Researcher: The target is a Pseudomonas glycoside hydrolase family 19 catalytic domain-containing protein.

Target sequence: MAYPPLTQQHLLAILPNCRPVVGAFLPALNRAMARFDINTRARQAAFLAQIGHESAQLTKLAESLYYKDAERVAQLFKYGFDLNHNGRVDPVEVEFAKGYLRNSEKLANRVYGARYGNGPEASGDGFKYRARGLIGITFRDNYRLCGQALNLPLLEQPELLEQPEYAALSAAWFWWDRGLSDKADLGLFDGISIVVNGGGNGRAERRELWAKAKAVLCA

Starting nanobody, numbered sequentially: QVQLQESGGGLVQPGGSLRLSCAASGFTFSKYDLSWVRQAPGEGREWVSSIPGGSGRKYYADSVKGRFTIARDNVKNTLYLLMDSLKSDDTAVYYCARQKNERDDSVSWGQGTQVTVSS

Backbone model:
Amino acid sequence: MAYPPLTQQHLLAILPNCRPVVGAFLPALNRAMARFDINTRARQAAFLAQIGHESAQLTKLAESLYYKDAERVAQLFKYGFDLNHNGRVDPVEVEFAKGYLRNSEKLANRVYGARYGNGPEASGDGFKYRARGLIGITFRDNYRLCGQALNLPLLEQPELLEQPEYAALSAAWFWWDRGLSDKADLGLFDGISIVVNGGGNGRAERRELWAKAKAVLCA
Amino acid sequence: QVQLQESGGGLVQPGGSLRLSCAASGFTFSKYDLSWVRQAPGEGREWVSSIPGGSGRKYYADSVKGRFTIARDNVKNTLYLLMDSLKSDDTAVYYCARQKNERDDSVSWGQGTQVTVSS
Repeated sequence: MAYPPLTQQHLLAILPNCRPVVGAFLPALNRAMARFDINTRARQAAFLAQIGHESAQLTKLAESLYYKDAERVAQLFKYGFDLNHNGRVDPVEVEFAKGYLRNSEKLANRVYGARYGNGPEASGDGFKYRARGLIGITFRDNYRLCGQALNLPLLEQPELLEQPEYAALSAAWFWWDRGLSDKADLGLFDGISIVVNGGGNGRAERRELWAKAKAVLCA
Repeated sequence: QVQLQESGGGLVQPGGSLRLSCAASGFTFSKYDLSWVRQAPGEGREWVSSIPGGSGRKYYADSVKGRFTIARDNVKNTLYLLMDSLKSDDTAVYYCARQKNERDDSVSWGQGTQVTVSS
């Protein structure tokens, strides 16, 4: 049994900054949620809160790795910059990070290289398979699995995930593939945040969006 | 305290086999993604294999597919890498790495274990 589709009024009440793109995303989200069984108001509220945070309310469909501060880069991206594996930001690591400023492609290749099916830094895979879509599909193997699930040539054309239809579909696929509707049914929203973000960053903001989505959809 | 301790490395002939272990403590093991990453002297890091928490799905680099098997034992809090048909190109220090998931850029590393494939 399916709930009625989300309305434009629902989406704008939850994600008001999506107004410039709401016409493209409303039908795409309704199709994606129907396809991947995001089909209760509780599931939809949690989903919209996560994708709303991840995509700046549906307005950012590809990750930007453009940074101006080397200390911030070394602090944020320890996989790429913790050179001695001590978990700290050392002066030599900050100096190394200076070579990655103001260059999204170079930084993406450093921080995403040699992970989850990506080749080494020099391969260019880190930038090619950087986070895209409403929830951020990242890494070559996830693009391949998503492409198989959606019947799209995502290894060859990863930029397809920046189109509204596929940005929504890939987010719903990721949600389904990671079993996040089960957590939504149990009210385990912080557990969903960990899967989507990998940490506790933005927890208060995600909870605020979730509360707003519940007030709009579950009243 | 998060601790990751690799063992099982050593010297082996081409075509031989090794089993690497990574004993983990200080976190809820079953909730975290675990990876093997290797590095030869003077070269960049090379991802070898990953096994996410919760899903059981296993990922392999093309260079090791069919020869290496990743496994985790959530009761013993131990990650394994079973390496068969070893080649000289497999010579490297092998590190165990822990991340909350594939998106976590905050990583915990083990000390590494040396694997040397030499005739």

Modeller: All structures and binding effects here are model predictions, so experiments might show something different.

Researcher: The first step changes the binder's tyrosine 59 to phenylalanine in CDR2 and serine 106 to valine in CDR3. The tyrosine rests against target Tyr116 and Asp141, while the serine has no lasting contact. What happens?

Modeller: Predicted binding is improved, and both mutations are kept. Phe59 retains those neighbours without a hydroxyl, and binder Val106 and Val37 now meet target Tyr79. Extra nonpolar contact with that ring may help, though neither mutation is tested alone.

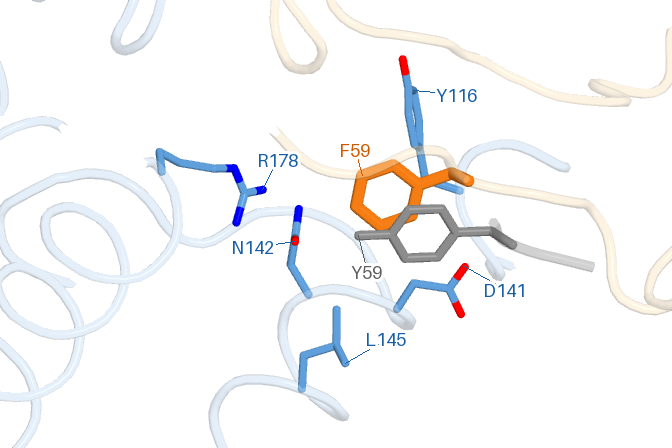
Tyrosine 59 to phenylalanine, old side chain gray and new orange, with target residues including Tyr116 and Asp141 in blue. Dashes in these pictures mark polar contacts in a single prediction; some don't hold up in repeat predictions, and the text doesn't count them.

Researcher: Next come phenylalanine 59 to tyrosine, glutamine 99 to isoleucine in CDR3, and valine 106 to asparagine. The first two old residues contact target Tyr116, the glutamine by a hydrogen bond, and the valine touches Tyr79.

Modeller: This ranks worse. Tyr59 hydrogen-bonds to target Asn142 and Arg178, and Ile99 reaches Tyr79, but Asn106 leaves that ring, as does the packing from binder Arg45. Those losses may outweigh the gains.

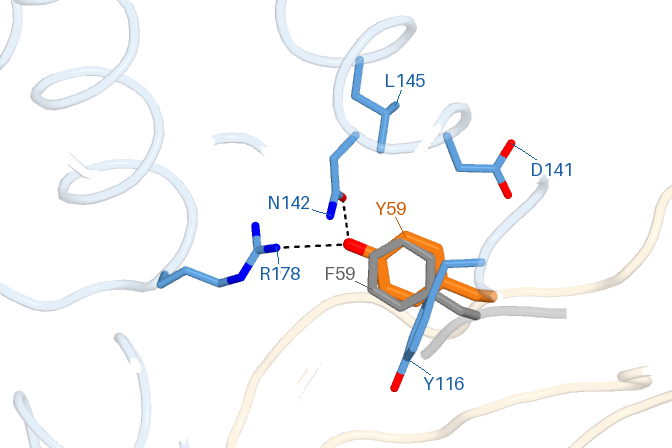
Phenylalanine 59 to tyrosine beside target Tyr116, Asn142 and Arg178.

Researcher: What about asparagine 101 to leucine? This CDR3 residue hydrogen-bonds to the target backbone at Ile194, Val195 and Val196.

Modeller: The modelled interaction gets much weaker. The binder shifts, and Leu101 lies against target Tyr116 and Asn142. Leucine's side chain cannot form hydrogen bonds, which probably unsettles the loop.

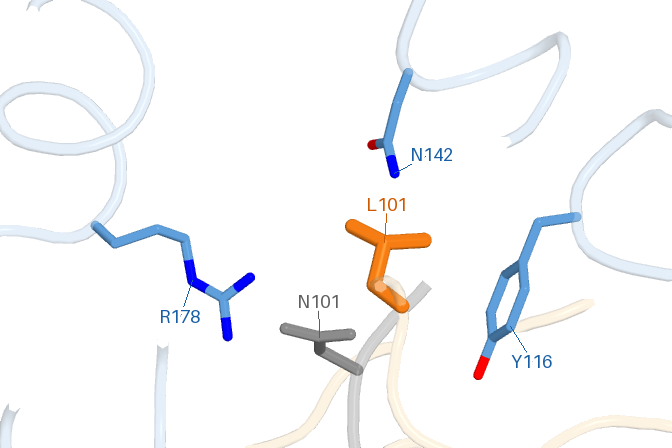
Asparagine 101 to leucine near target Tyr116 and Asn142, with the old binder overlaid on the new pose.

Researcher: And serine 50 to glycine, in CDR2? The serine sits against target Tyr116 and hydrogen-bonds to it.

Modeller: Predicted binding is sharply reduced. Glycine only grazes Tyr116. As this is a lone mutation, it suggests the small hydroxyl side chain matters, although added backbone flexibility could contribute.

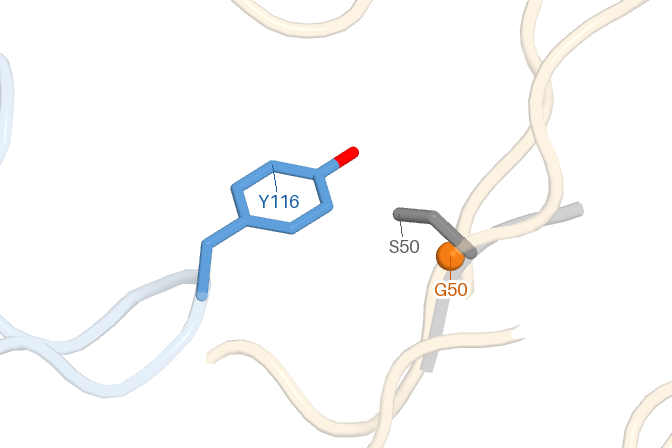
Serine 50 to glycine beside target Tyr116.

Researcher: Consider asparagine 101 to isoleucine, glutamate 102 to methionine and arginine 103 to tyrosine. The asparagine holds the target backbone, while the other two form salt bridges with target Arg178 and Glu54, respectively.

Modeller: It ranks far worse. The binder cannot be placed reliably, so there are no new contacts to interpret. Removing an amide and two charges together plausibly costs CDR3 its polar anchors.

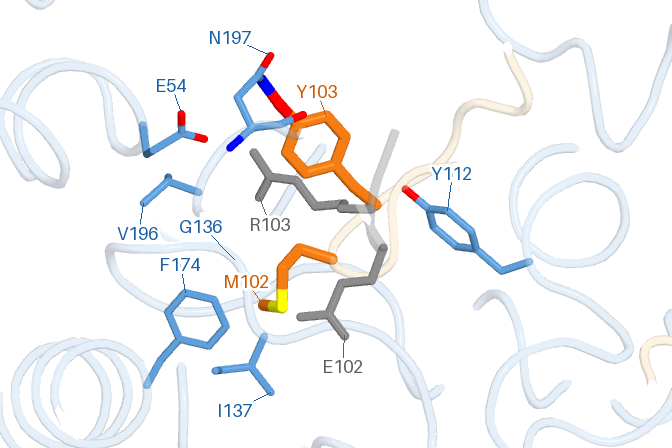
Arginine 103 to tyrosine and glutamate 102 to methionine, with target Glu54, Phe174 and Val196.

Researcher: How does aspartate 105 to proline fare? This CDR3 aspartate pairs with target Arg115 and hydrogen-bonds to the backbone of Lys78 and Tyr79.

Modeller: Predicted binding is reduced. Proline leans on target Leu76 and Phe77 but makes none of those polar contacts, probably because it has neither a carboxylate nor a backbone NH.

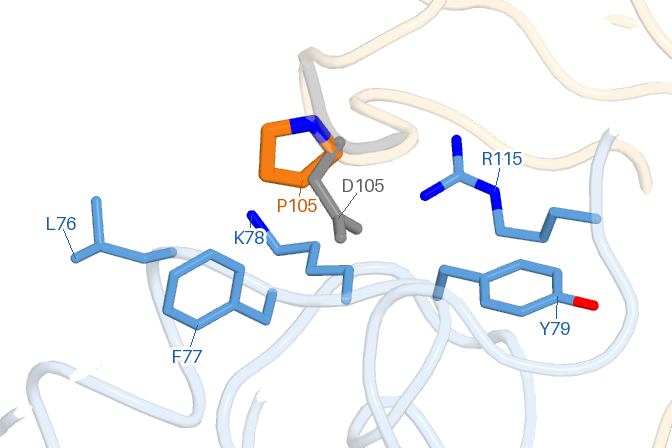
Aspartate 105 to proline beside target Leu76 through Tyr79 and Arg115.

Researcher: Another step combines serine 50 to aspartate, serine 55 to lysine and glutamine 99 to tyrosine. Binder Ser50 and Gln99 hydrogen-bond to target Tyr116, and Ser55 in CDR2 brushes target Arg178 and Lys183.

Modeller: The result is a far weaker modelled interaction. Lys55 gains a salt bridge with target Asp182, but both hydrogen bonds to Tyr116 disappear. Putting Asp50's charge against an aromatic ring may also be costly.

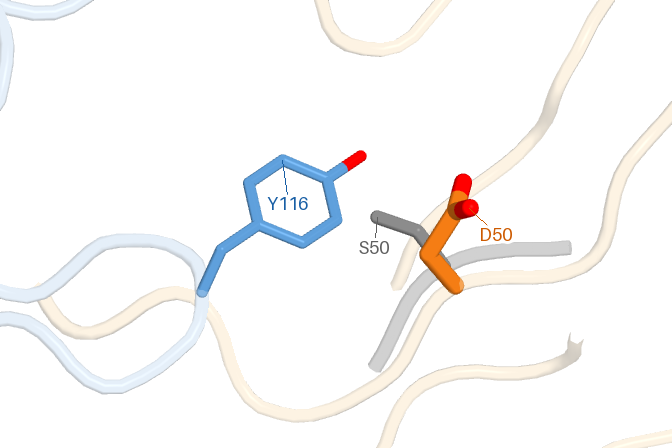
Serine 50 to aspartate next to target Tyr116.

Researcher: Now serine 35 to isoleucine in CDR1, phenylalanine 59 to histidine and glutamate 102 to arginine. All three old residues touch target Tyr116, the serine only faintly, and the glutamate also engages Asn142 and Arg178.

Modeller: That ranks much worse. In a shifted pose, Ile35 meets target Tyr116, His59 bonds to Asp177, and Arg102 pairs with Glu54. Reversing the charge that faced target Arg178 may drive the rearrangement, in which binder Arg45 loses hydrogen bonds.

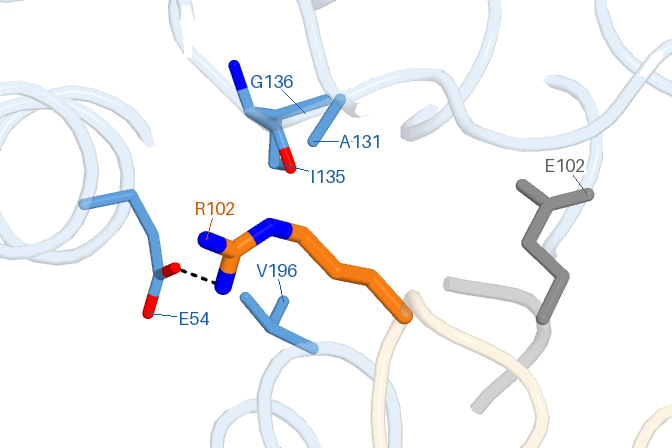
Glutamate 102 to arginine near target Glu54, Ile135 and Gly136, with the old binder superimposed on the new pose.

Researcher: What of serine 50 to valine, asparagine 101 to serine and glutamate 102 to leucine? Their target partners include Tyr116, the backbone around Val195, and Arg178, respectively.

Modeller: Predicted binding is greatly reduced. Ser101 still bonds to the target backbone, at Val196 and Asn197. However, Val50 touches Tyr116 without a hydrogen bond, and Leu102 trades the salt bridge for contact with target Phe174. Nonpolar contact seems a poor substitute here.

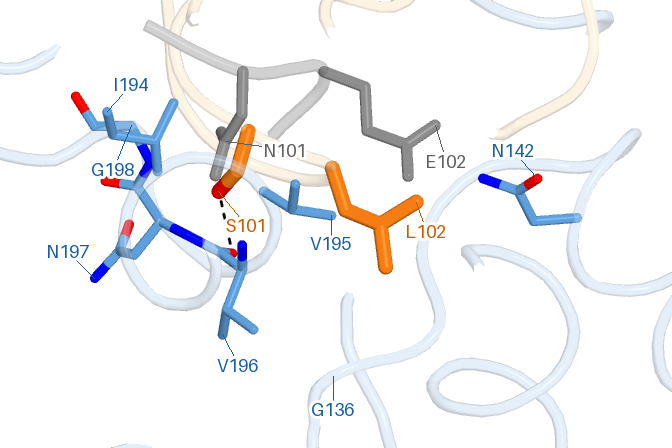
Glutamate 102 to leucine and asparagine 101 to serine, with target Asn142, Val196 and Asn197.

Researcher: Next are glutamine 99 to arginine and lysine 100 to leucine, in CDR3. The glutamine bonds to target Tyr116, and the lysine lies against Gly198.

Modeller: The modelled interaction gets weaker. Leu100 still touches Gly198, while Arg99 sits near target Arg115, so repulsion between positive charges is a plausible cause.

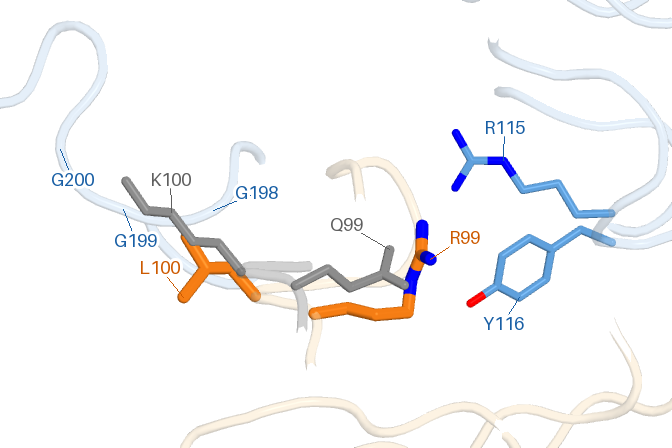
Lysine 100 to leucine and glutamine 99 to arginine, with target Arg115, Tyr116 and Gly198.

Researcher: And serine 35 to phenylalanine with asparagine 101 to glutamine? The serine skims target Tyr116, and the asparagine holds the backbone from Ile194 to Val196.

Modeller: The pair ranks far worse. The binder moves, with Phe35 meeting target Tyr79 and Gln101 bonding to the backbone of Asn197. Either larger side chain could be displacing it.

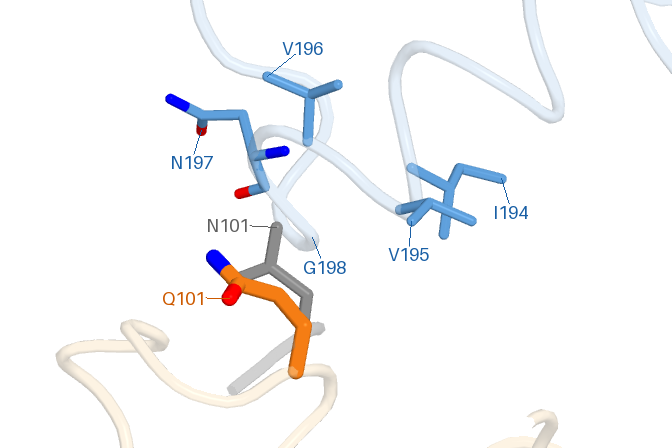
Asparagine 101 to glutamine alongside target Ile194 through Gly198.

Researcher: What does lysine 100 to arginine do? The lysine's only contact is target Gly198.

Modeller: It makes the modelled interaction stronger, giving a new best design so far. Arg100 hydrogen-bonds to the backbone of Gly198 and also touches target Gly199. Its guanidinium group probably suits the backbone that these glycines leave accessible. Binder Arg45 also gains bonds to the backbone of target Lys78 and Leu83.

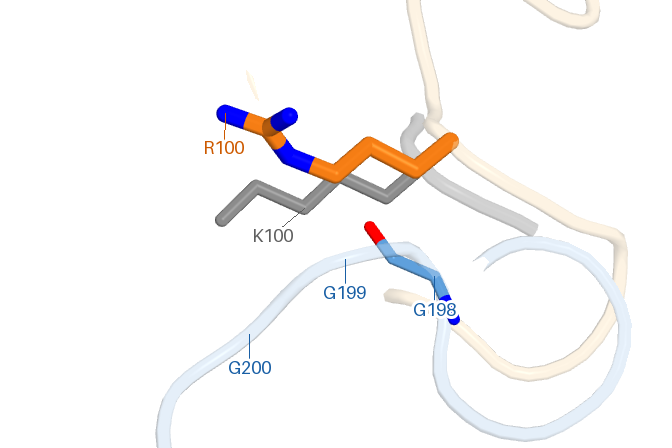
Lysine 100 to arginine beside target Gly198, Gly199 and Gly200.

Researcher: From there, take aspartate 105 to glutamate. The aspartate contacts target Phe77, Arg115 and the backbone of Lys78 and Tyr79.

Modeller: Predicted binding is much reduced. Glu105 loses all those contacts and merely brushes target Leu76. The charge is the same, so the extra methylene probably spoils the fit.

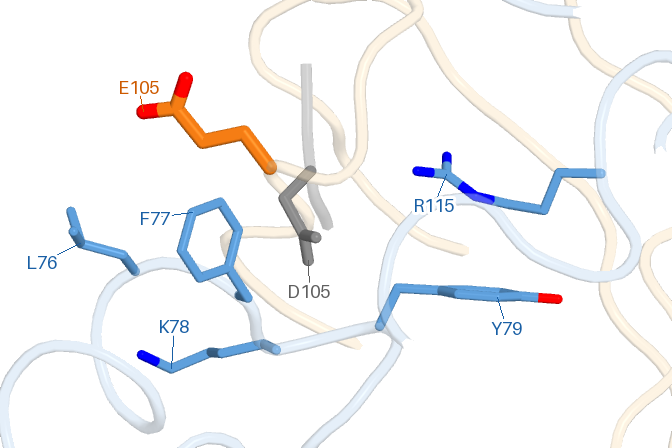
Aspartate 105 to glutamate with target Leu76 through Tyr79 and Arg115.

Researcher: How about phenylalanine 59 to tyrosine, glutamine 99 to arginine and arginine 100 to leucine? The first two old residues contact target Tyr116, and the third bonds to Gly198.

Modeller: This ranks far worse than the best design so far. Tyr59 bonds to target Asn142 and Arg178, but Leu100 loses the Gly198 hydrogen bond and Arg99 again approaches target Arg115. Repulsion may contribute, though the effects cannot be separated.

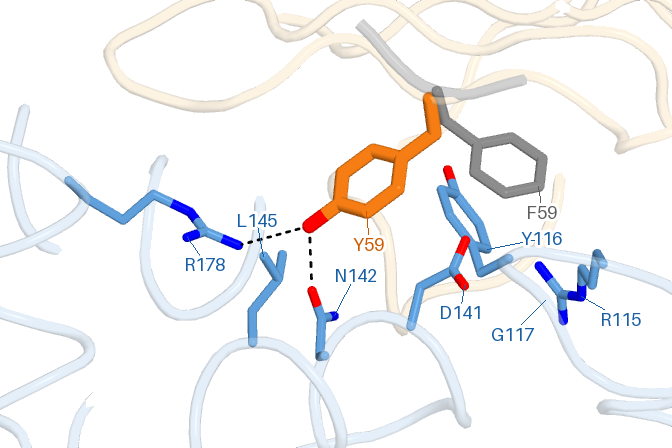
Phenylalanine 59 to tyrosine among target Tyr116, Asp141, Asn142 and Arg178.

Researcher: Then there are aspartate 104 to lysine, aspartate 105 to leucine and valine 106 to glutamate. Both aspartates engage target Arg115, the first through its own backbone, while the valine now lightly touches Lys78 and Tyr79.

Modeller: The modelled interaction becomes far weaker. Lys104 grazes target Leu76 and Phe77, and Glu106 finds no stable partner. Leu105 has a backbone bond to Tyr79 but no salt bridge. Removing two acids near Arg115 is likely unfavorable.

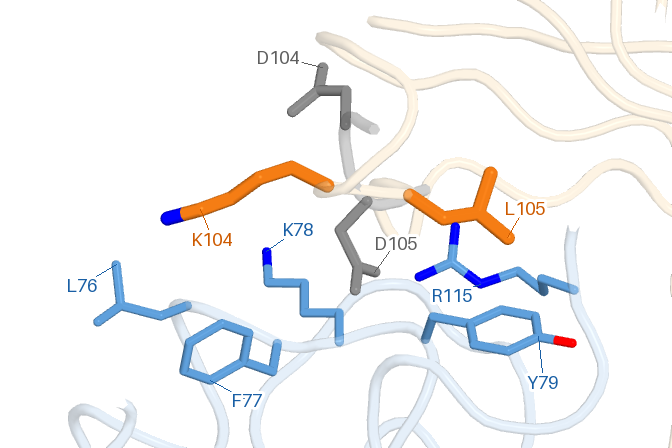
Aspartate 105 to leucine and aspartate 104 to lysine, with target Phe77, Tyr79 and Arg115.

Researcher: What follows from arginine 100 to lysine and aspartate 104 to threonine? The old residues hydrogen-bond to target Gly198 and Arg115, respectively.

Modeller: Predicted binding is essentially unchanged, and the pair is not kept. Lys100 touches Gly198 without the hydrogen bond. Thr104 preserves the bond to Arg115, presumably because it comes from the binder's backbone. The contacts don't explain why giving up Arg100 costs so little here.

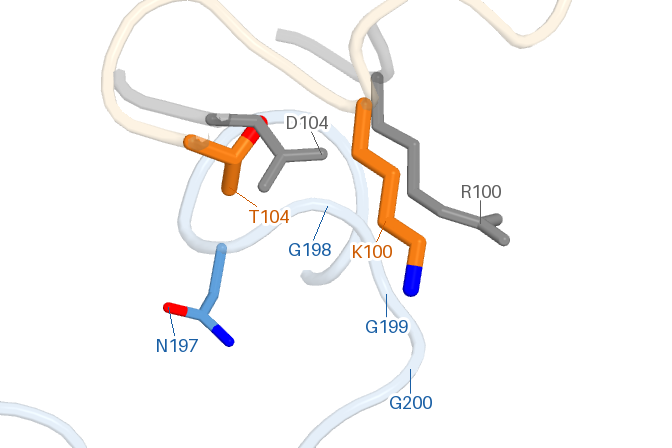
Arginine 100 to lysine and aspartate 104 to threonine near target Asn197 through Gly200.

Researcher: Consider asparagine 101 to leucine, glutamate 102 to valine and aspartate 105 to glutamine. The asparagine bonds to target Ile194 and Val195, and the acids pair with Arg178 and Arg115.

Modeller: The design ranks much worse. Its pose changes, leaving Leu101 on target Tyr116, Val102 on Phe174 and Val196, and Gln105 scarcely in contact. Once more, the loop's polar contacts appear hard to replace.

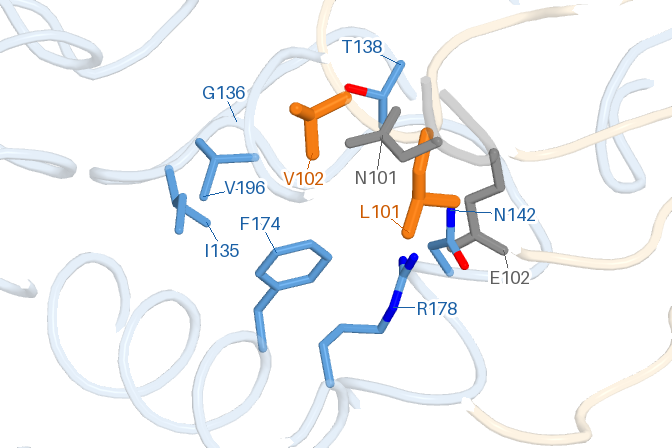
Glutamate 102 to valine and asparagine 101 to leucine near target Phe174, Arg178 and Val196, with the old binder overlaid on the new pose.

Researcher: And phenylalanine 59 to tryptophan, glutamine 99 to proline and arginine 100 to leucine? The phenylalanine and glutamine contact target Tyr116, and the arginine lies along Gly198 and Gly199.

Modeller: Predicted binding is improved, and all three are kept. Trp59 spans target Tyr116 and Leu145, Pro99 has no lasting contact, and Leu100 moves onto target Tyr79 and Arg115. The backbones of binder Asn101 and Glu102 gain bonds to Arg115 and Tyr116, respectively. Leu100 stayed at Gly198 when paired with Arg99, so proline may reshape the loop, but no single mutation can take the credit.

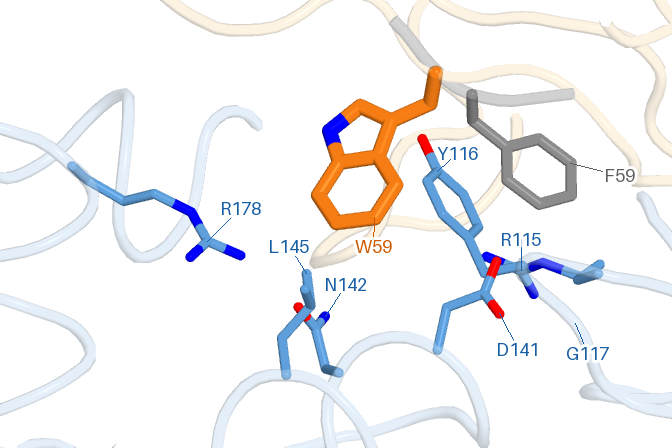
Phenylalanine 59 to tryptophan beside target Tyr116 and Leu145.

Researcher: Which design is best overall?

Modeller: That one, which ranks far better than the start. It carries tyrosine 59 to tryptophan, glutamine 99 to proline, lysine 100 to leucine and serine 106 to valine.

Final sequence: QVQLQESGGGLVQPGGSLRLSCAASGFTFSKYDLSWVRQAPGEGREWVSSIPGGSGRKWYADSVKGRFTIARDNVKNTLYLLMDSLKSDDTAVYYCARPLNERDDVVSWGQGTQVTVSS

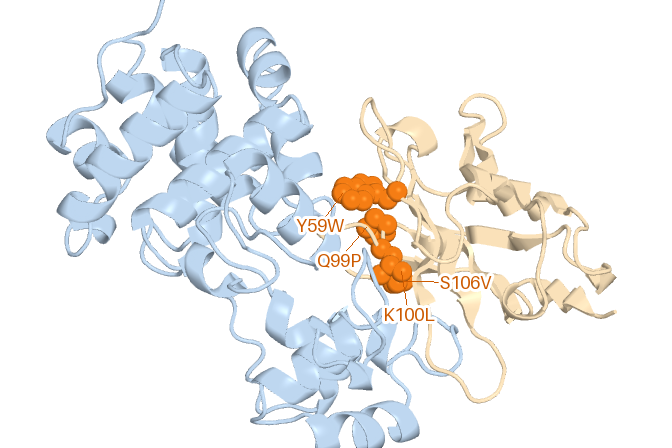
The final complex, with the target pale blue, the binder pale orange and side chains that differ from the start as orange spheres.

Researcher: What does this target want from a binder?

Modeller: The predictions favor covering two target tyrosines. Tyr79 takes nonpolar contact from binder Leu100 and Val106, alongside framework Arg45 and Trp109. Target Tyr116 takes binder Trp47, an aromatic ring at 59 and a small hydrogen-bonding serine at 50.

They also favor a polar core in the binder's CDR3: asparagine at 101, although its partner changes, glutamate at 102 facing target Arg178, and the short aspartate at 105 against the backbone of target Lys78 and Tyr79. Binder Arg103 adds bonds to the target backbone, though it and Glu102 are only ever mutated in combinations.

They disfavor hydrophobic replacements in that core, a longer side chain at 101 or 105, and a positive charge at 99 near target Arg115.